# Fitting an antibody to a charged helical surface

This site poses a problem of mixed chemistry: acidic and basic side chains crowd together on a mostly helical surface, with nonpolar patches among them. A binder charge that attracts one residue may repel its neighbor. The target is a STAS/SEC14 domain-containing protein from Paraglaciecola, and the binder is an antibody Fv.

Target sequence: MIFTQHHRLDLTNKVVIVEAVGHVEHVDNMEIVLKKAINLAHVHNLKGILLDLSEVELSYDNVRLMDILLRMRDEDWLGLLRVARLLPKVDLGHTHALIADISQKFSLPIRNFESKSKAIAWLLYNYER

Starting design: VH: EVQLVQSGAEVKKPGESLKISCKGSGYDFTEYNIGWVRQMPGKGLEWMGDIYPEYGYSYYSEKFKVQVTISADKSISTAYLQWSSLKASDTAMYYCARGLGPSSRIFDYWGQGTLVTVSS VL: DIVMTQTPLSLSVTPGQPASISCRSSQSLQLGVRRNLLHWYLQKPGQSPQLLIYEASKRAEGVPDRFSGSGSGTDFTLKISRVEAEDVGVYYCMQSFLTERTFGQGTKVEIK

Predicted starting complex, target first:
Amino acid sequence: MIFTQHHRLDLTNKVVIVEAVGHVEHVDNMEIVLKKAINLAHVHNLKGILLDLSEVELSYDNVRLMDILLRMRDEDWLGLLRVARLLPKVDLGHTHALIADISQKFSLPIRNFESKSKAIAWLLYNYER
Amino acid sequence: EVQLVQSGAEVKKPGESLKISCKGSGYDFTEYNIGWVRQMPGKGLEWMGDIYPEYGYSYYSEKFKVQVTISADKSISTAYLQWSSLKASDTAMYYCARGLGPSSRIFDYWGQGTLVTVSS
Amino acid sequence: DIVMTQTPLSLSVTPGQPASISCRSSQSLQLGVRRNLLHWYLQKPGQSPQLLIYEASKRAEGVPDRFSGSGSGTDFTLKISRVEAEDVGVYYCMQSFLTERTFGQGTKVEIK
């Protein structure tokens, strides 16, 4: 299945929404998708990113995944942004769990959700300054 | 002072194995990625892959991922680039390089290079 | 993969004159509002590469101020305001926007 994605802005919730479908065999494709969302969030002064991966299957090199997450932390790609990842109901590839584990260890603001409403609530939590 | 010292030049025949080394000093070896870069005679620079020694993982350019193995030995602050079966097209200068900061992909300290010549 | 294209591939410069090297990428290297993950290296004859400019415009430690970088997105320029004999060598741009790092073909700078 060909991987497709669409980025849109939810200005009411101040988030970038990424709607993706298909099979991802190379992690660089997901890196490109994420960086576009980061750029949109920064350019429009938004607060978070919702990655809707409910129709996505990941099968790629976990070592490149580690590299991406380390760079994200050490180069501070996100700044104040949070990333909520909306998962399919069945996680057949262990990649999503690995991303959650690594993100927690690196103190990255990246979390997995099964519910869109809970994901959005987490993205908006404590944004008063 | 940060230094990367590579093993000496090698002359090999096709089909032979080879392992070249890059020893880091003047910094905490485990905290920084080490990358390998190839330069074929008269040609430009090609990134081959990196290793992050603290976690012991290597990641490769798509071009090189089945051709070489990148490893490290933390106890002696040394990274390695290894071929199981050399080809004449592997004749090149090979550099190791360290990132500007932890996990940085911007190389700022480079080894002196190791010339590998593969000819029958 | 992100393709990096340098122009010119060769440049002969009279000492004291300016030089300019262009680097174009097949896709944007911009991350966020201000960061461009494009870097410049110099490889002098018989030497290892050395970092000159990182993130498009930041000079590396010890690099003379006659070297400057500019550009964003897909188009980047390295300028040498007054070329000196020690500036001869091959200049490479490199992107670190993706894990798969790629270099330009190189620009050979010579003194005529």
């Amino acid at each position: 299945m060909i991987f497709t994605q669409h980025h849109r802005l939810d200005l009411t919730n101040k988030v970038v929404i990424v709607e993706a479908v298909g099979h991802v065999e190379h992690v660089d494709n997901m890196e490109i998708v994420l960086k576009k969302a980061i750029n949109l969030a920064h350019v429009h002064n938004l607060k978070g990113i919702l990655l809707d991966l409910s129709e996505v299957e990941l099968s790629y090199d976990n070592v490149r995944l580690m590299d991406i997450l380390l760079r994200m932390r050490d180069e501070d790609w996100l700044g104040l942004l949070r990333v909520a990842r909306l998962l399919p109901k069945v996680d057949l590839g262990h990649t999503h769990a690995l991303i959650a584990d690594i993100s927690q260890k690196f103190s990255l603001p990246i979390r997995n959700f099964e519910s869109k409403s809970k994901a959005i609530a987490w993205l908006l939590y404590n944004y008063e300054r | 002072e940060v230094q990367l010292v590579q093993s000496g030049a090698e002359v090999k025949k096709p089909g032979e194995s080879l392992k070249i080394s890059c020893k880091g000093s003047g910094y905490d070896f485990t905290e920084y990625n080490i990358g390998w870069v190839r330069q074929m005679p008269g040609k430009g620079l090609e990134w081959m892959g990196d290793i992050y020694p603290e976690y012991g993982y290597s990641y490769y350019s798509e071009k090189f991922k089945v051709q070489v193995t990148i490893s490290a030995d933390k106890s002696i602050s040394t990274a390695y680039l290894q071929w199981s079966s050399l080809k004449a097209s592997d004749t090149a200068m090979y550099y190791c390089a360290r990132g500007l900061g932890p996990s940085s992909r911007i190389f700022d300290y480079w080894g002196q290079g190791t010339l590998v010549t593969v000819s029958s | 993969d992100i393709v990096m294209t340098q122009t010119p591939l060769s440049l002969s410069v009279t000492p004291g004159q300016p030089a300019s090297i262009s680097c174009r990428s097949s896709q944007s290297l911009q991350l966020g509002v201000r960061r461009n993950l494009l870097h410049w290296y110099l490889q002098k004859p018989g030497q290892s590469p050395q970092l000159l400019i990182y993130e498009a415009s930041k000079r590396a430690e010890g690099v003379p101020d006659r070297f400057s970088g500019s550009g964003s997105g897909t188009d980047f320029t390295l300028k040498i305001s007054r070329v000196e004999a020690e500036d001869v060598g091959v200049y490479y741009c490199m992107q670190s926007f993706l894990t798969e790092r790629t270099f330009g073909q190189g620009t050979k700078v010579e003194i005529k």

Every structure here is predicted, and each outcome comes from computing on those structures, with nothing measured. Binder residues are marked HC (heavy chain) or LC (light chain), and unmarked residues are the target's. Numbering is sequential along each chain.

## LC S to Q at position 96

Q: LC S96, in CDR-L3, hydrogen bonds through its backbone to target R71. How does glutamine fare here?

A: The variant ranks lower than the start, with no reliable pose. The longer side chain may crowd the loop and disturb that bond.

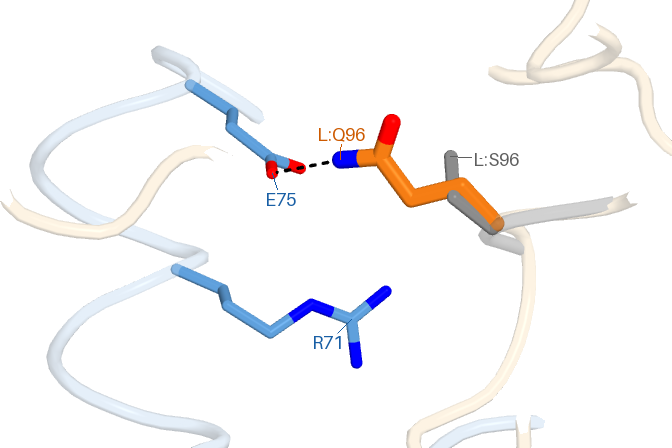
LC S to Q at position 96 near R71 and E75, with the old side chain gray, the new one orange and target residues blue. The close-ups each come from a single predicted structure, whose polar contacts are dashed; the description keeps to bonds found in a majority of the models.

## LC L to R at position 98

Q: LC L98, in CDR-L3, rests against target E31 and I32. What does arginine do?

A: It is expected to hurt. Its contacts are uncertain, but losing leucine's nonpolar fit probably outweighs any attraction to E31.

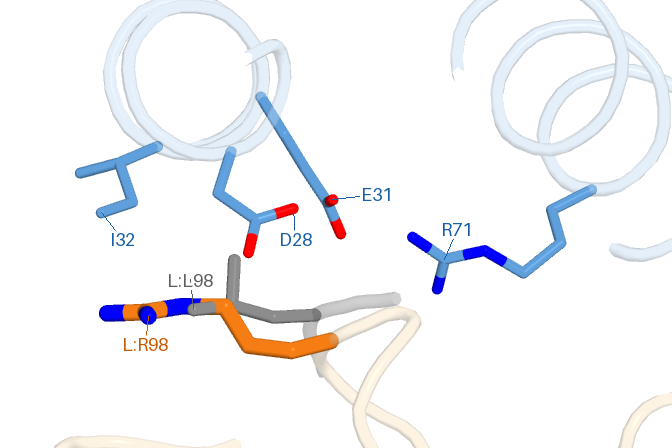
LC L to R at position 98, with target D28, E31 and I32.

## HC P to Y at position 102

Q: HC P102, in CDR-H3, only grazes target D74. Where does tyrosine rank?

A: It ranks lower than the start. The model settles on no dependable arrangement, so contacts cannot explain why.

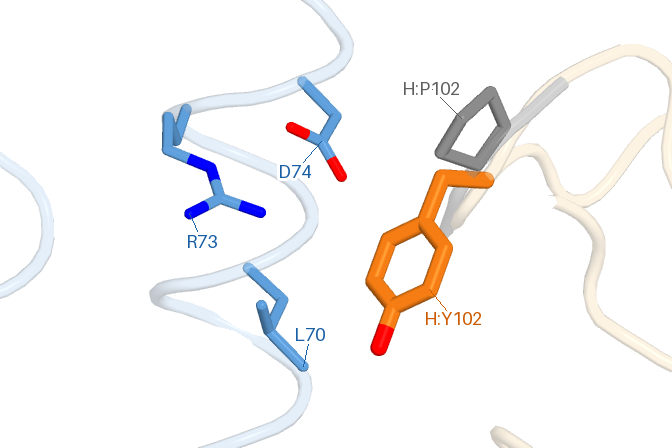
HC P to Y at position 102, with target L70, R73 and D74.

## LC L to D at position 98

Q: What if aspartate replaces LC L98 against target E31 and I32?

A: This comes out behind in the prediction, without a clear pose. Nearby target acids may repel it, but since both charges fare poorly, lost packing is the simpler inference.

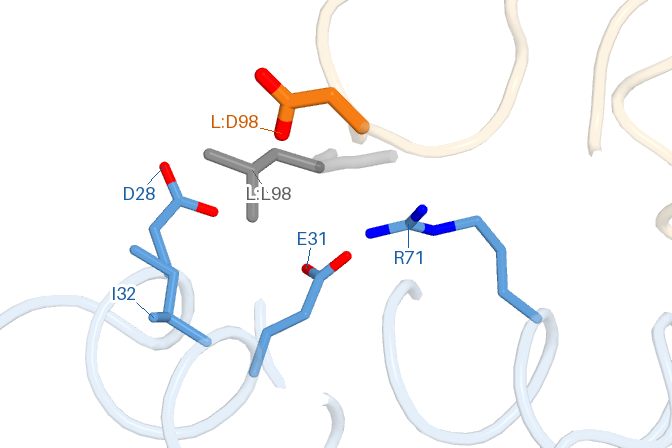
LC L to D at position 98, beside target D28, E31 and I32.

## HC Y to R at position 57

Q: HC Y57, in CDR-H2, lies against target V63 and M66. How does arginine compare?

A: It ranks far lower, and the antibody cannot be placed with confidence. These nonpolar neighbors probably suit an aromatic ring better than a flexible, charged chain.

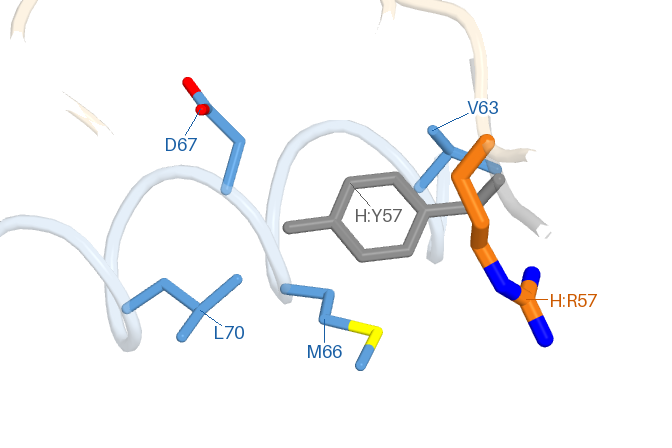
HC Y to R at position 57, with target V63, M66, D67 and L70.

## HC S to L at position 58

Q: HC S58, in CDR-H2, has only glancing contact with target V63. What follows from a change to leucine?

A: Leucine is expected to hurt badly. No trustworthy pose emerges, though its bulk might displace the flanking tyrosines, both of which touch the target.

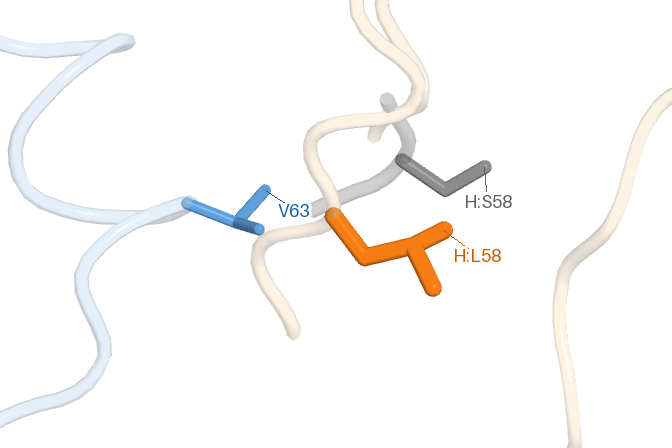
HC S to L at position 58, beside target V63.

## HC N to D at position 33

Q: HC N33, in CDR-H1, makes no consistent target contact. What is the effect of aspartate?

A: The variant falls far behind in the prediction, and no contacts are resolved to explain it. The shapes are similar, so the added charge may disturb neighboring loops or repel target D67.

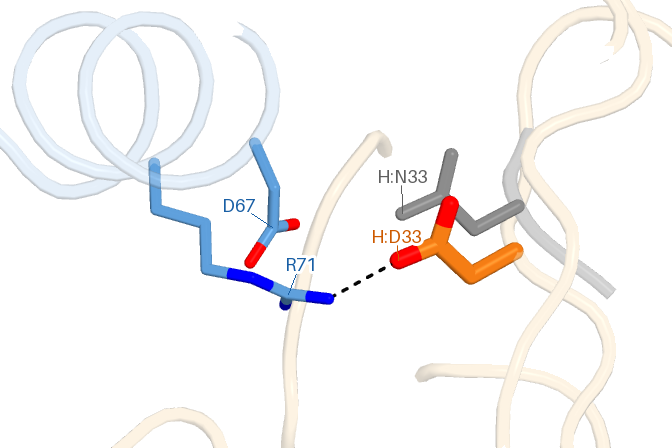
HC N to D at position 33, with target D67 and R71.

## LC L to T at position 98

Q: Threonine is small, branched and uncharged. How does it do in place of LC L98, against target E31 and I32?

A: It ranks lower, with its placement uncertain. Positive, negative and neutral replacements all trail leucine, which suggests that nonpolar reach matters here.

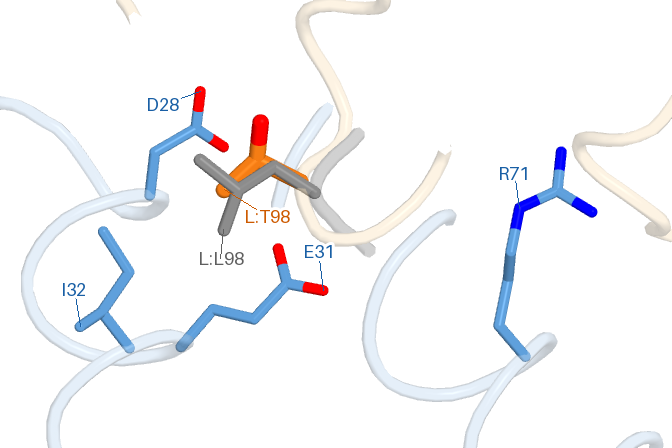
LC L to T at position 98, near target D28, E31 and I32.

## LC F to A at position 97

Q: LC F97, in CDR-L3, leans on target K35 and makes a backbone hydrogen bond to it. What happens with alanine?

A: The change is expected to hurt, and it gives no convincing pose. Alanine retains the backbone groups, so the missing ring is the likely cause.

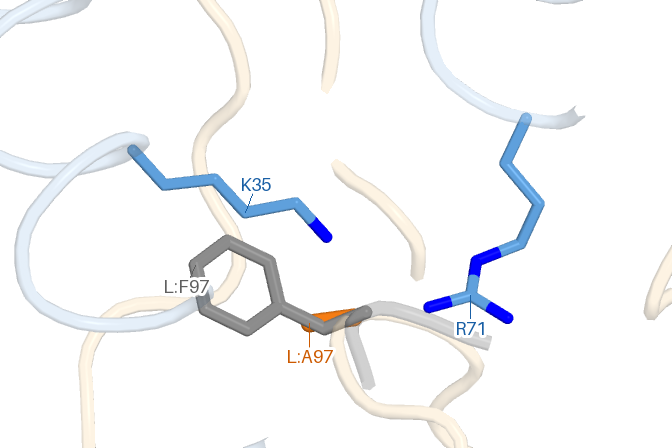
LC F to A at position 97, with target K35 and R71.

## LC F to E at position 97

Q: How does glutamate fare where LC F97 meets the positive target K35?

A: It comes out behind in the prediction, leaving the start as the best design so far. The geometry is unresolved, but a possible salt bridge seems a poor substitute for the ring's packing.

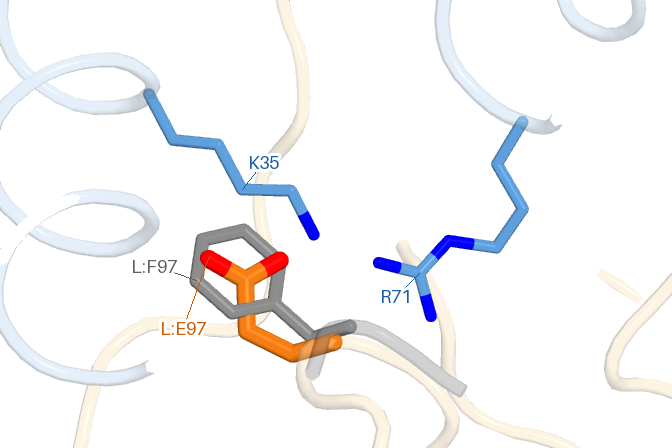
LC F to E at position 97, beside target K35 and R71.

## HC P to R at position 102

Q: What does arginine do in place of HC P102, which just brushes target D74?

A: It ranks higher and is carried forward. The contacts do not explain this well: HC R102 sits near the like charge of R73, and HC E62 loses its salt bridge to R64. A freer backbone or attraction toward D74 may compensate.

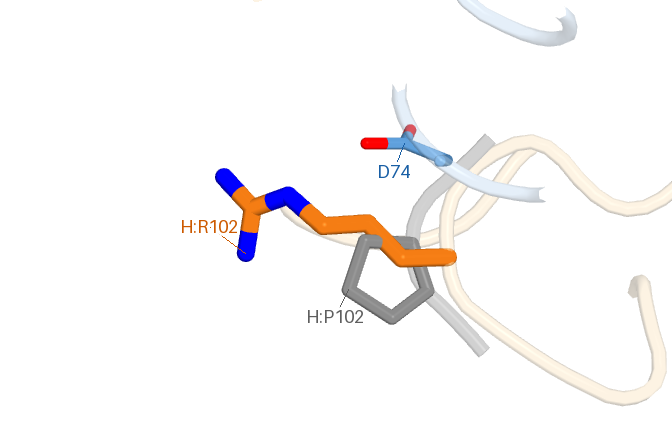
HC P to R at position 102, with target D74.

## HC R to D at position 105

Q: HC R105, in CDR-H3, now forms salt bridges with target E31 and D67, touches R71, and lies near the positive charges of K35 and R71. What does aspartate do?

A: It ranks far lower than the best design so far, with no reliable pose. Reversing the charge probably turns those salt bridges into repulsion that the basic neighbors cannot offset.

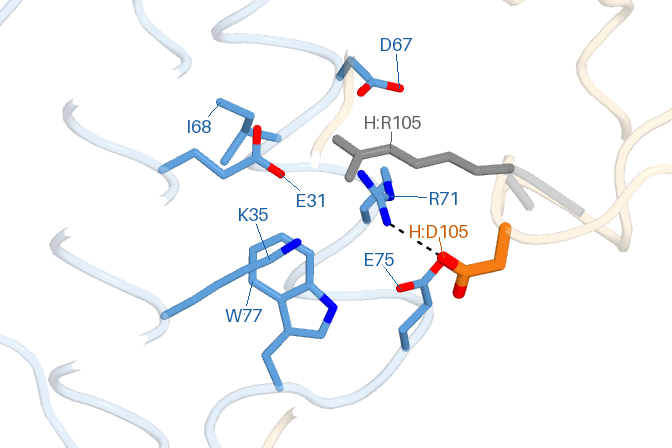
HC R to D at position 105, among target E31, K35, D67 and R71.

## HC S to R at position 103

Q: HC S103, in CDR-H3, touches and hydrogen bonds to target D74, while its backbone bonds to R71. How does arginine compare?

A: Arginine comes out behind in the prediction. It forms a salt bridge with D67 and rests on L70, but the antibody shifts. Contacts are gained elsewhere, including HC Y55 with V63, while HC Y57 leaves M66, HC Y59 leaves V63, and HC Y60 loses its backbone bond to R64. The new bridge apparently does not repay the rearrangement.

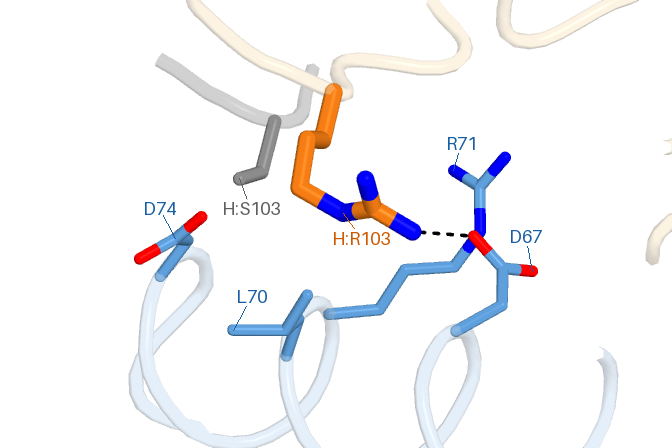
HC S to R at position 103, with target D67, L70, R71 and D74.

## LC L to F at position 31

Q: LC L31, in CDR-L1, sits against target K35 and W77. What is expected of phenylalanine?

A: It is expected to help, and it is kept. The ring holds both contacts and reaches I38, probably filling this nonpolar patch better. Elsewhere LC L98 gains contact with D28, LC V33 leaves H42, and LC R35 loses its bonds to E75.

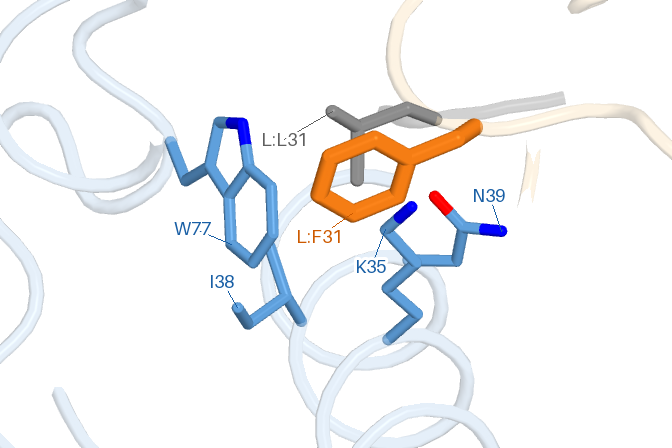
LC L to F at position 31, with target K35, I38 and W77.

## HC Y to E at position 59

Q: HC Y59, in CDR-H2, contacts target V63 and D67. Where does glutamate rank?

A: It ranks higher and joins the design. HC E59 lies against R64 and D67 and forms a salt bridge with R64, which plausibly outweighs having an acidic neighbor. HC Y55 also gains contact with M66 and a hydrogen bond to R73, and the LC T99 backbone bonds to E31.

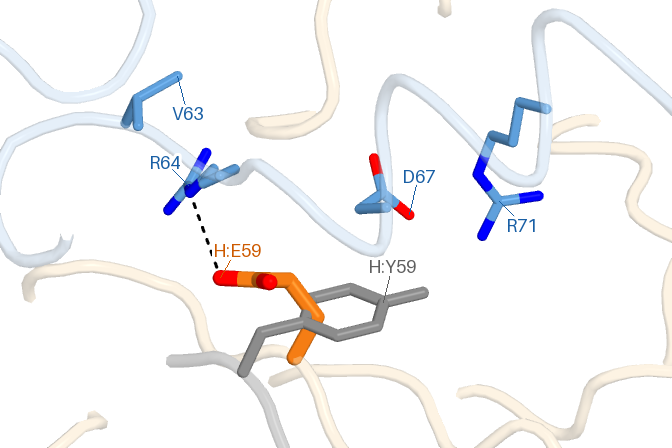
HC Y to E at position 59, with target V63, R64 and D67.

## HC R to K at position 105

Q: HC R105 pairs with target E31 and D67, close to the positive K35 and R71. What happens with lysine?

A: Lysine comes out ahead in the prediction and is retained. It keeps the D67 bridge and stays against R71, giving up the E31 bridge but also the proximity to K35. LC T99 gains a hydrogen bond to R71, while HC S103 trades its backbone bond to R71 for packing. A smaller positive group may fit this crowded spot better.

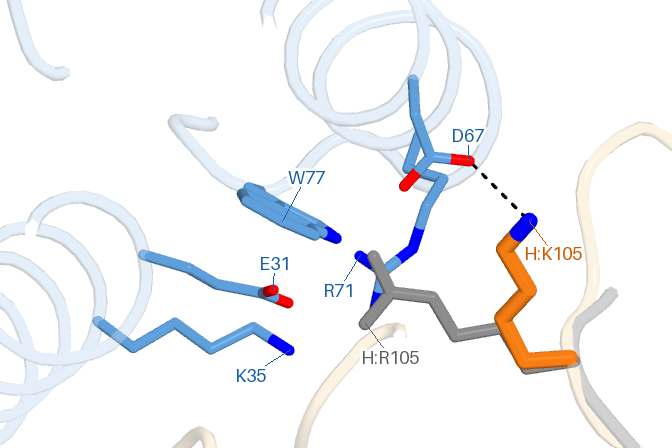
HC R to K at position 105, among target E31, K35, D67 and R71.

## LC F to V at position 31

Q: LC F31 covers target K35, I38 and W77. How does valine fare?

A: It ranks far lower, so phenylalanine stays. The pose is uncertain, but the order of phenylalanine, leucine and valine suggests that this patch rewards nonpolar size and reach.

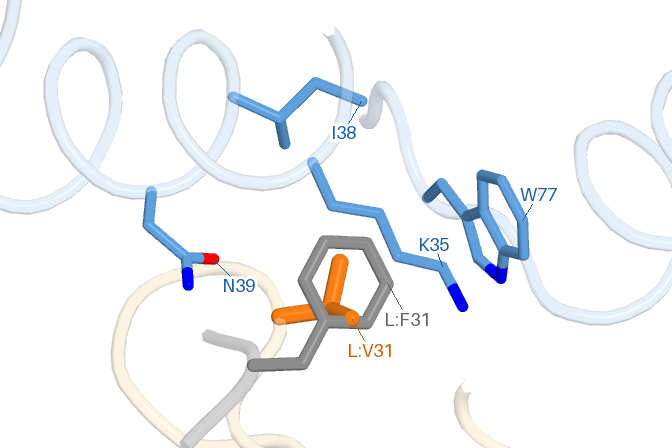
LC F to V at position 31, beside target K35, I38 and W77.

## What this target wants from a binder

The best design overall combines HC Y to E at position 59, HC P to R at position 102, HC R to K at position 105 and LC L to F at position 31. It ranks far higher than the start, and its interface is predicted with confidence.

Final design: VH: EVQLVQSGAEVKKPGESLKISCKGSGYDFTEYNIGWVRQMPGKGLEWMGDIYPEYGYSEYSEKFKVQVTISADKSISTAYLQWSSLKASDTAMYYCARGLGRSSKIFDYWGQGTLVTVSS VL: DIVMTQTPLSLSVTPGQPASISCRSSQSLQFGVRRNLLHWYLQKPGQSPQLLIYEASKRAEGVPDRFSGSGSGTDFTLKISRVEAEDVGVYYCMQSFLTERTFGQGTKVEIK

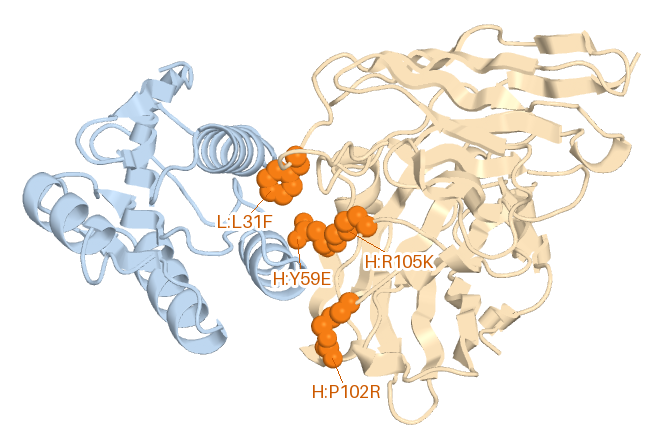
The final complex, with the target pale blue, the binder pale orange and side chains that differ from the start as orange spheres.

The predictions favor substantial nonpolar or aromatic side chains at the packing positions: LC F31 against K35, I38 and W77, LC F97 on K35, LC L98 on E31 and I32, and HC Y57 on M66. HC Y52 and HC Y55 cover L70, and LC T99 hydrogen bonds to E31, D67 and R71, though no variant tests these three.

They also favor carefully placed charges: an acid at HC 59 for R64, lysine at HC 105 for D67 and, for less clear reasons, arginine at HC 102, which ends up against D74. The changes to avoid are those expected to hurt: shrinking or charging the tested packing residues, enlarging the serines at HC 58, HC 103 or LC 96, placing tyrosine at HC 102, and putting aspartate at HC 33 or HC 105.